The target was an OB-fold nucleic acid binding domain-containing protein from Pseudomonadota.

Target sequence: MVPSLAHHANSAYDREKSISVSGTVTRWQFINPHAGIWLSVTDEAGNTQEWAGEFQSIQDLYRFFQWNKDTFQPGDEVTLIGSPDRRPGHYSLWTSRVVFADGSEVDVRNTPE

Starting nanobody (VHH), numbered sequentially along the chain: QVQLQESGGGLVQAGGSLRLSCAKSGRTGGINAMGWFRQAPGKEREFVAAIKWYDGSTNYADSVKGRFTILRDKGMNTAYLQMNSLEPEDTAVYYCAATRSSRPLEENFKFWGQGTQVTVSS

The predicted pose of the binder on its target:
């Protein structure tokens, strides 16, 4: 089953940890209340694990970062940095920073006021 | 990926004006600032101006302050550089550039146009 980000409350994430997850985008969902990105992540043994990254609202992502439905596409290589889900066996994070294949880094916590 | 296309370069007499345009196309989502750089023959590329896409705030090199104005039109996906009071020292290839970063420092500009020549004759 593909993880559903609509089931995650902010309290599900361990805000005192920061992890880095690198992989290939399989899905980008630019829909409220929270945008979502799914990655295929391959370990050293060749096993794959799907990870999900949760973002804030699409209004904030569009307004402050100019993101839209085409910001990511399947096949893009990205790294997500963020706070992991507290629950064992749940491969998701609240995303604070994205590193694009071109080396660009975007810190989505830093919304201007 | 995003593509940048400059236009508006040319030959102009000292004291004259030109307006450069740079249209972004393709995968434009996530471009948070656009800017202009220039490179004169035998010199290193130098920053000219940048504009943040969100709020339109601008930053200029000291050598062009008061003479150049960077503008954006969000609906047209286009940045402009209005160059007034041109001097022969402004002669260069002008490059449009774009960044995903909220900090429009030169090293953060990862997307570049092909450049347009500006020649200012005395």
């Amino acid at each position: 089953m593909v993880p559903s980000l609509a089931h995650h409350a902010n309290s599900a994430y361990d805000r005192e940890k920061s992890i880095s997850v690198s992989g290939t985008v399989t899905r980008w969902q630019f829909i409220n209340p929270h945008a979502g990105i799914w990655l295929s992540v391959t370990d050293e043994a060749g096993n794959t694990q799907e990870w999900a990254g949760e973002f804030q609202s699409i209004q904030d992502l569009y307004r402050f970062f100019q993101w839209n439905k085409d910001t990511f596409q399947p096949g893009d290589e990205v790294t997500l940095i963020g706070s992991p889900d507290r629950r064992p066996g749940h491969y998701s994070l609240w995303t604070s920073r994205v590193v694009f294949a071109d080396g660009s880094e975007v810190d989505v916590r830093n919304t201007p006021e | 990926q995003v593509q940048l296309q400059e236009s508006g370069g040319g030959l102009v007499q000292a004291g004259g004006s030109l307006r450069l345009s740079c249209a972004k196309s393709g995968r434009t989502g996530g471009i948070n600032a656009m800017g202009w750089f220039r490179q004169a023959p035998g010199k290193e590329r130098e920053f000219v101006a940048a504009i943040k896409w969100y709020d339109g705030s601008t930053n200029y090199a000291d050598s062009v302050k008061g003479r150049f104005t960077i503008l954006r039109d969000k609906g047209m996906n286009t940045a402009y550089l209005q160059m007034n009071s041109l001097e022969p020292e402004d002669t260069a290839v002008y490059y449009c550039a774009a960044t995903r970063s909220s900090r429009p420092l030169e090293e953060n500009f990862k997307f570049w146009g092909q450049g347009t020549q500006v020649t200012v004759s005395s």

None of these binders was made or assayed; all structures and effects on binding are predictions.

## Variant 1: Positions 27, 32 and 100

The binder mutations R27Y/N32F/R100Q were predicted to impair binding severely. In the parent, R27 in CDR1 formed a salt bridge with target D76, hydrogen-bonded to the backbone of target D70 and T71, and lay against Q73. Binder N32, also in CDR1, touched target F65, while R100 in CDR3 paired with target D102 and rested on F100 and S104.

The variant could not be placed reliably on the target. Removing both charge pairs was a plausible cause, though no mutation was isolated. The starting design remained the parent.

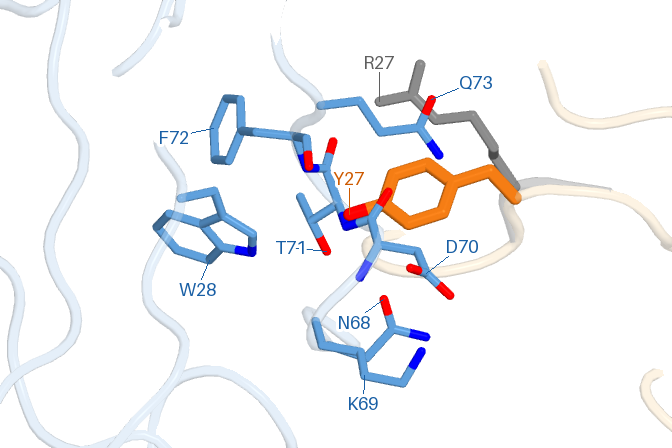
R27Y overlaid on the parent's pose near target D70, T71 and Q73, with the old side chain gray, the new one orange and target residues blue. Only one of the repeated predictions is pictured each time, with dashes for its possible hydrogen bonds; only those that persist from model to model count as bonds in the text.

## Variant 2: Position 30

G30V alone was predicted to be very harmful and was dropped. Binder G30 in CDR1 had shared a main-chain hydrogen bond with target Q66; with valine, no convincing complex emerged. Glycine permits close approach and unusual backbone angles, either of which a branched side chain may have prevented.

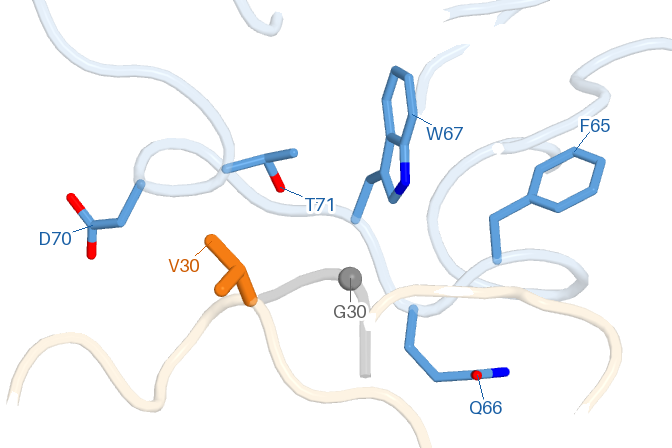
G30V beside target F65, Q66 and W67.

## Variant 3: Positions 52 and 103

K52R/R103S was predicted to improve binding and became the parent. Neither original residue had a stable contact with the target. The new R52 in CDR2 only grazed target P112, S103 in CDR3 remained unengaged, and binder Y54 lost its hydrogen bond to target R63. These contacts did not explain the gain.

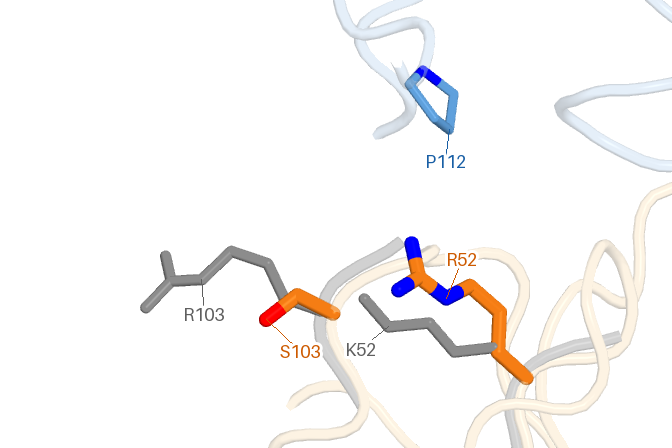
K52R/R103S, shown with target P112.

## Variant 4: Positions 32, 54 and 102

N32L/Y54V/S102T was predicted to be helpful, and all three mutations were carried forward. L32 gave up the asparagine's hydrogen bond to the backbone of target F64 but stayed against F65 and Q66. In CDR2, Y54 had covered target R63, F64 and P112, whereas the smaller V54 met Q66.

In CDR3, S102 had made no lasting contact. T102 nestled against target F65 and V106, formed a main-chain hydrogen bond with E105 and also bonded to the backbone of D107. Binder S101 gained a bond to the backbone of target E105, although binder F111 eased away from target D102. Threonine offers both a hydroxyl and a methyl group, which may suit a strand with exposed backbone beside nonpolar side chains, but the credit belonged to the three mutations together.

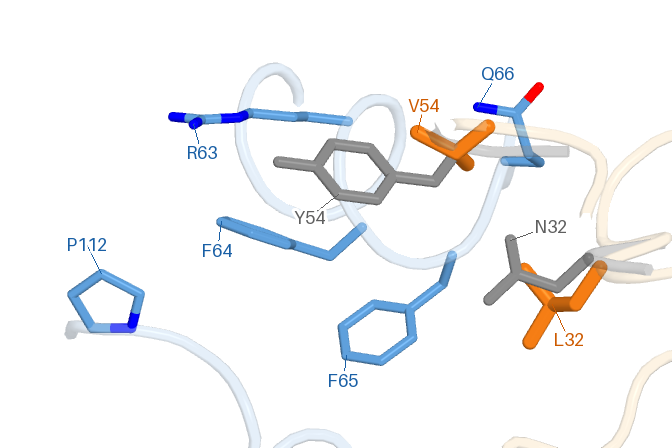
N32L/Y54V among target R63, F64, F65, Q66 and P112.

## Variant 5: Positions 32 and 101

L32Y/S101Q was predicted to be harmless but brought no advantage, so the parent was retained. Y32 exchanged the leucine's contacts with target F65 and Q66 for F64 and P112. Q101 kept the bond to the backbone of target E105 and added packing on S104 and E105, while binder F111 returned to target D102. However, binder T102 lost its links to target E105, V106 and D107. Gains and losses may have cancelled.

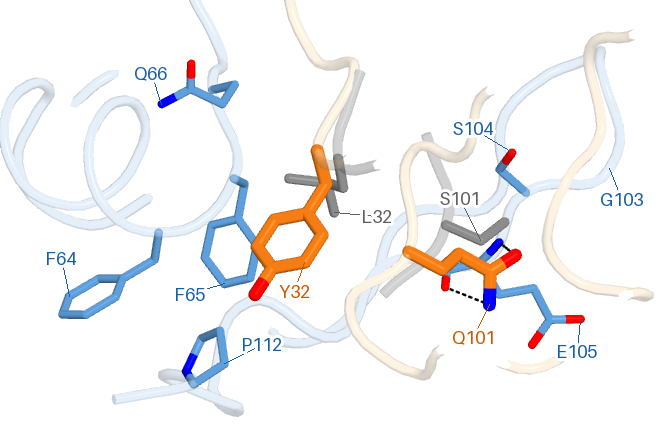
L32Y/S101Q with target F64, F65, Q66, S104, E105 and P112.

## Variant 6: Positions 29, 32 and 101

G29L/L32E/S101Q was predicted to impair binding greatly and was discarded. Binder G29 had only brushed target Q66 and N68, and the variant's own contacts were too uncertain to read. Because S101Q had been tolerated alongside L32Y, the likelier problems were added bulk at position 29 or a charge at position 32 beside the ring of target F65.

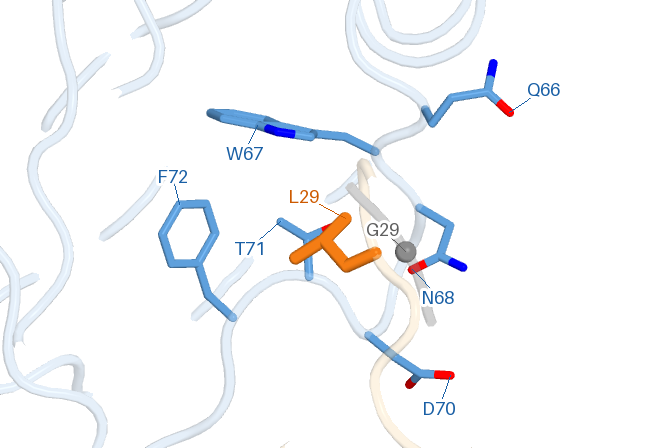
G29L superposed on the parent's pose near target Q66, W67 and N68.

## Variant 7: Position 102

A large loss of binding was predicted for T102W, which was not kept. Tryptophan reached target P112 but abandoned the threonine's contacts with target F65, E105, V106 and D107, and binder S101 lost its bond to that strand. New packing of binder R100 on target V106 and binder F111 on target D102 did not compensate. The indole was probably too large for the threonine's site.

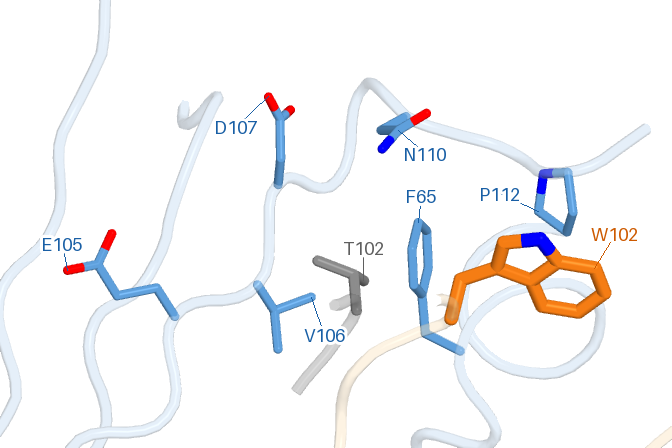
T102W with target F65, E105, V106, D107 and P112.

## Variant 8: Position 53

W53L was predicted to be strongly harmful, so tryptophan stayed. In CDR2, W53 had leaned on target Q66, whereas leucine found no stable partner. The effect spread to CDR3, where S101 and T102 lost their bonds to the backbone of target E105, and T102 left target F65. The broad ring may therefore have helped orient the whole nanobody.

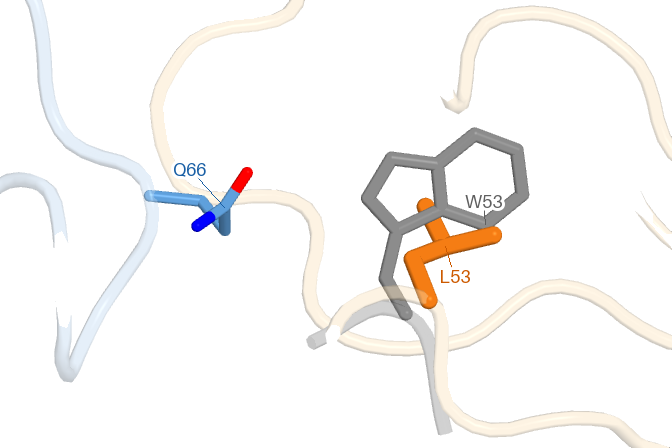
W53L next to target Q66.

## Variant 9: Positions 30, 32 and 100

G30N/L32E/R100V was rejected, as it was predicted to impair binding sharply. No trustworthy binding arrangement was found. The mutations replaced the glycine bonded to target Q66, introduced a carboxylate near target F65 and removed the charge partner of target D102. Any of these might have sufficed.

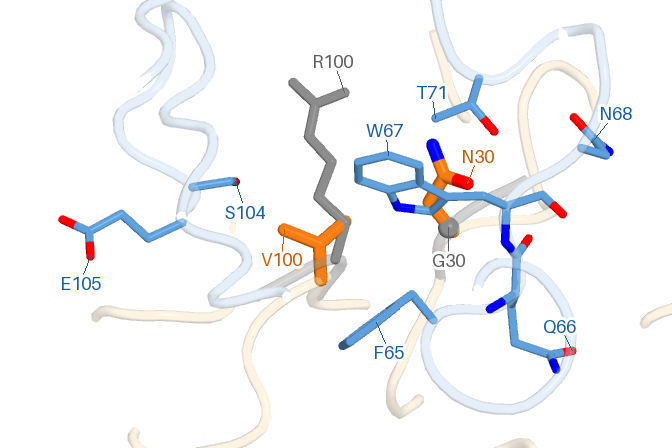
G30N/R100V overlaid on the parent's pose, with target F65, Q66, S104 and E105.

## Variant 10: Positions 30, 102 and 108

G30N/T102D/N108D was predicted to be highly harmful and was set aside. Its placement on the target was unresolved. Binder N108 had no regular contact, which pointed toward the other two mutations: G30N again removed the glycine, and T102D risked repulsion from the acidic target residues E105 and D107.

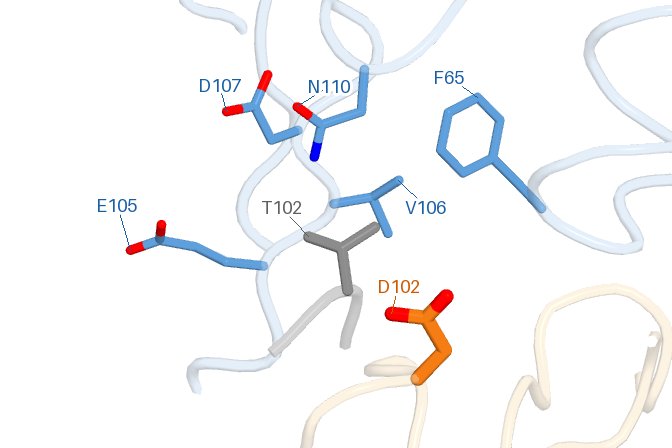
T102D on the parent's pose, near target F65, E105, V106 and D107.

## Variant 11: Positions 27 and 100

R27T/R100L was predicted to impair binding severely, leaving the parent unchanged. No dependable complex was modelled. Neither threonine nor leucine could replace the salt bridges to target D76 and D102. Unlike variant 1, this one changed only the arginines, which suggested that at least one was needed.

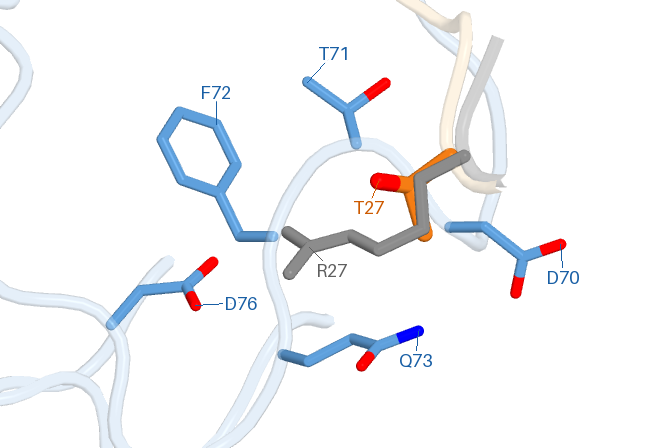
R27T superposed on the parent's pose beside target D70, T71, Q73 and D76.

## Variant 12: Positions 102 and 111

Predicted to be very harmful, T102L/F111Y was not adopted. Y111 turned a glancing contact with target D102 into a hydrogen bond, but binder R100 lost its salt bridge to that same aspartate. L102 held none of the threonine's contacts, and binder S101 let go of target E105. Leucine's greater size and missing hydroxyl, or competition for the aspartate, could have been responsible.

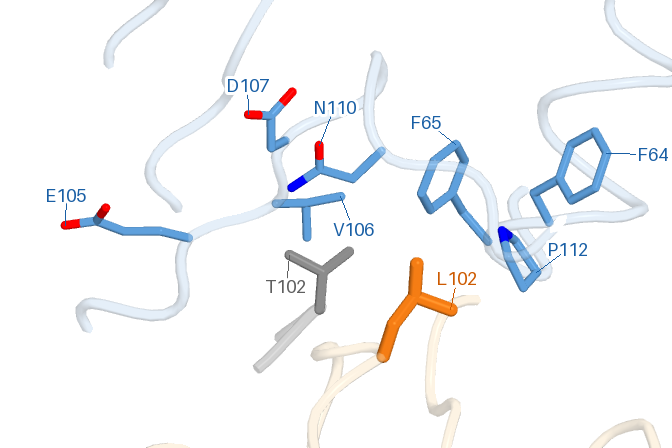
T102L with target F65, E105, V106 and D107.

## Variant 13: Positions 54 and 100

V54H/R100E was predicted to impair binding greatly and was dropped. The variant had no well-defined position on the target. Reversing the charge at binder position 100 probably turned attraction to target D102 into repulsion, although histidine may also have disturbed the valine's contact with target Q66.

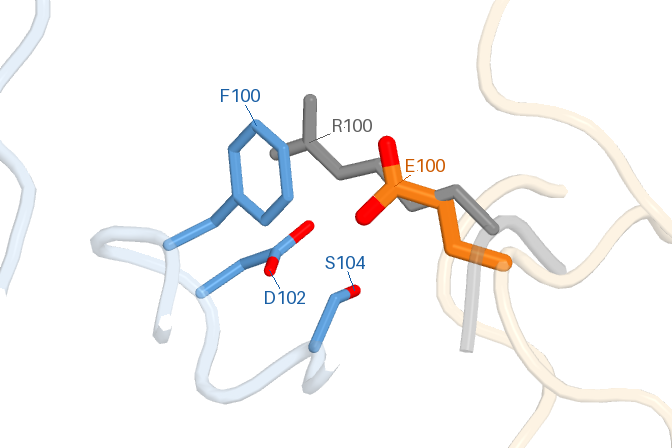
R100E overlaid on the parent's pose with target F100, D102 and S104.

## Variant 14: Positions 27, 32 and 101

The parent also outlasted R27Q/L32W/S101D, which was predicted to be strongly harmful. Without a credible bound model, the causes could only be inferred. Q27 lacked the charge to pair with target D76, W32 may have crowded target F65 and Q66, and D101 brought an acid near target E105.

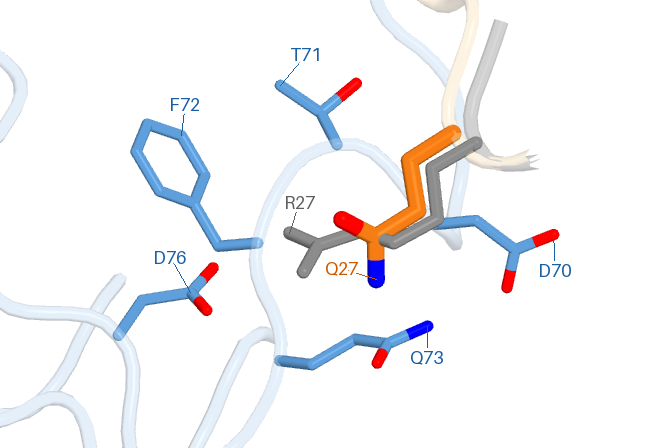
R27Q on the parent's pose, near target D70, T71, Q73 and D76.

## Variant 15: Positions 27 and 30

R27K/G30I was predicted to impair binding heavily and was discarded. Its contacts could not be assigned reliably. Lysine kept the positive charge but lacked arginine's spread of hydrogen-bond donors. However, G30I resembled the damaging G30V and might have explained the result alone, so tolerance for lysine remained unknown.

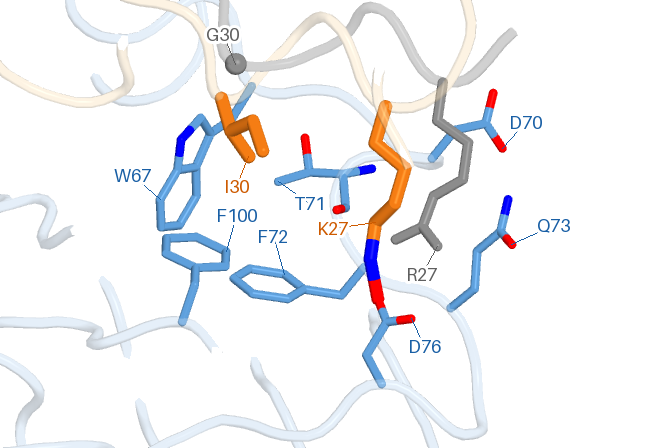
R27K/G30I with target W67, D70, T71, Q73 and D76.

## Variant 16: Position 105

L105G was predicted to improve binding and was kept. Neither leucine nor glycine at this CDR3 position made persistent contact with the target, so the gain had no direct explanation in the contacts. Glycine may have let the loop settle more easily, but that was conjecture.

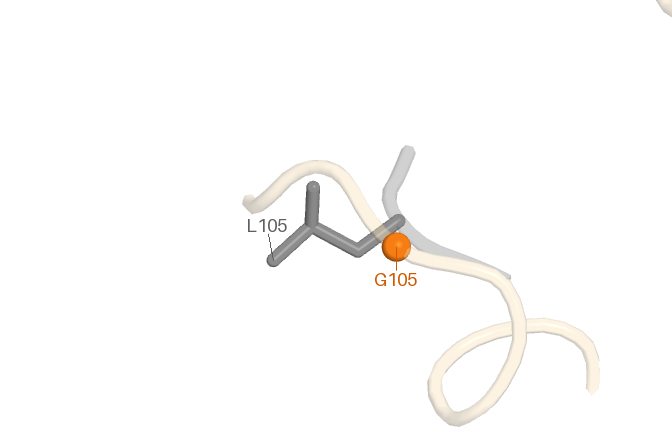
L105G, with no target residue near enough to be drawn.

## What the predictions favored

The best design was variant 16, which carried N32L/K52R/Y54V/S102T/R103S/L105G. It was predicted to bind far better than the starting nanobody, and its interface was modelled with confidence.

Final sequence: QVQLQESGGGLVQAGGSLRLSCAKSGRTGGILAMGWFRQAPGKEREFVAAIRWVDGSTNYADSVKGRFTILRDKGMNTAYLQMNSLEPEDTAVYYCAATRSTSPGEENFKFWGQGTQVTVSS

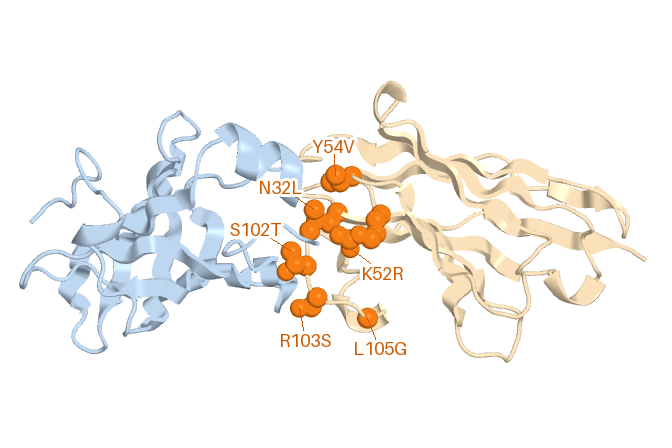
The final complex, with the target pale blue, the binder pale orange and side chains that differ from the start as orange spheres.

The predictions favored two binder arginines facing target aspartates. R27 paired with target D76 and hydrogen-bonded to D70, T71 and Q73, while R100 paired with target D102, rested on F100 and bonded to S104. Binder K110 also lay against target D102. Around target F65 and Q66, the preferred set was glycine at binder position 30, tryptophan at 53, and nonpolar L32 and V54, although tyrosine at 32 was tolerated together with Q101. Along the target strand from E105 to D107, the small hydroxyl-bearing binder residues S101 and T102 supplied hydrogen bonds to the backbone. The models also favored G105 and the R52/S103 pair in the binder, for unclear reasons.

The clearest things to avoid, each shown by a single mutation, were a branched side chain at position 30, leucine in place of the ring at 53, and a bulky residue at 102. Replacing either arginine, or adding acids at 32 or 100 to 102, was also disfavored, although those changes were only examined alongside others.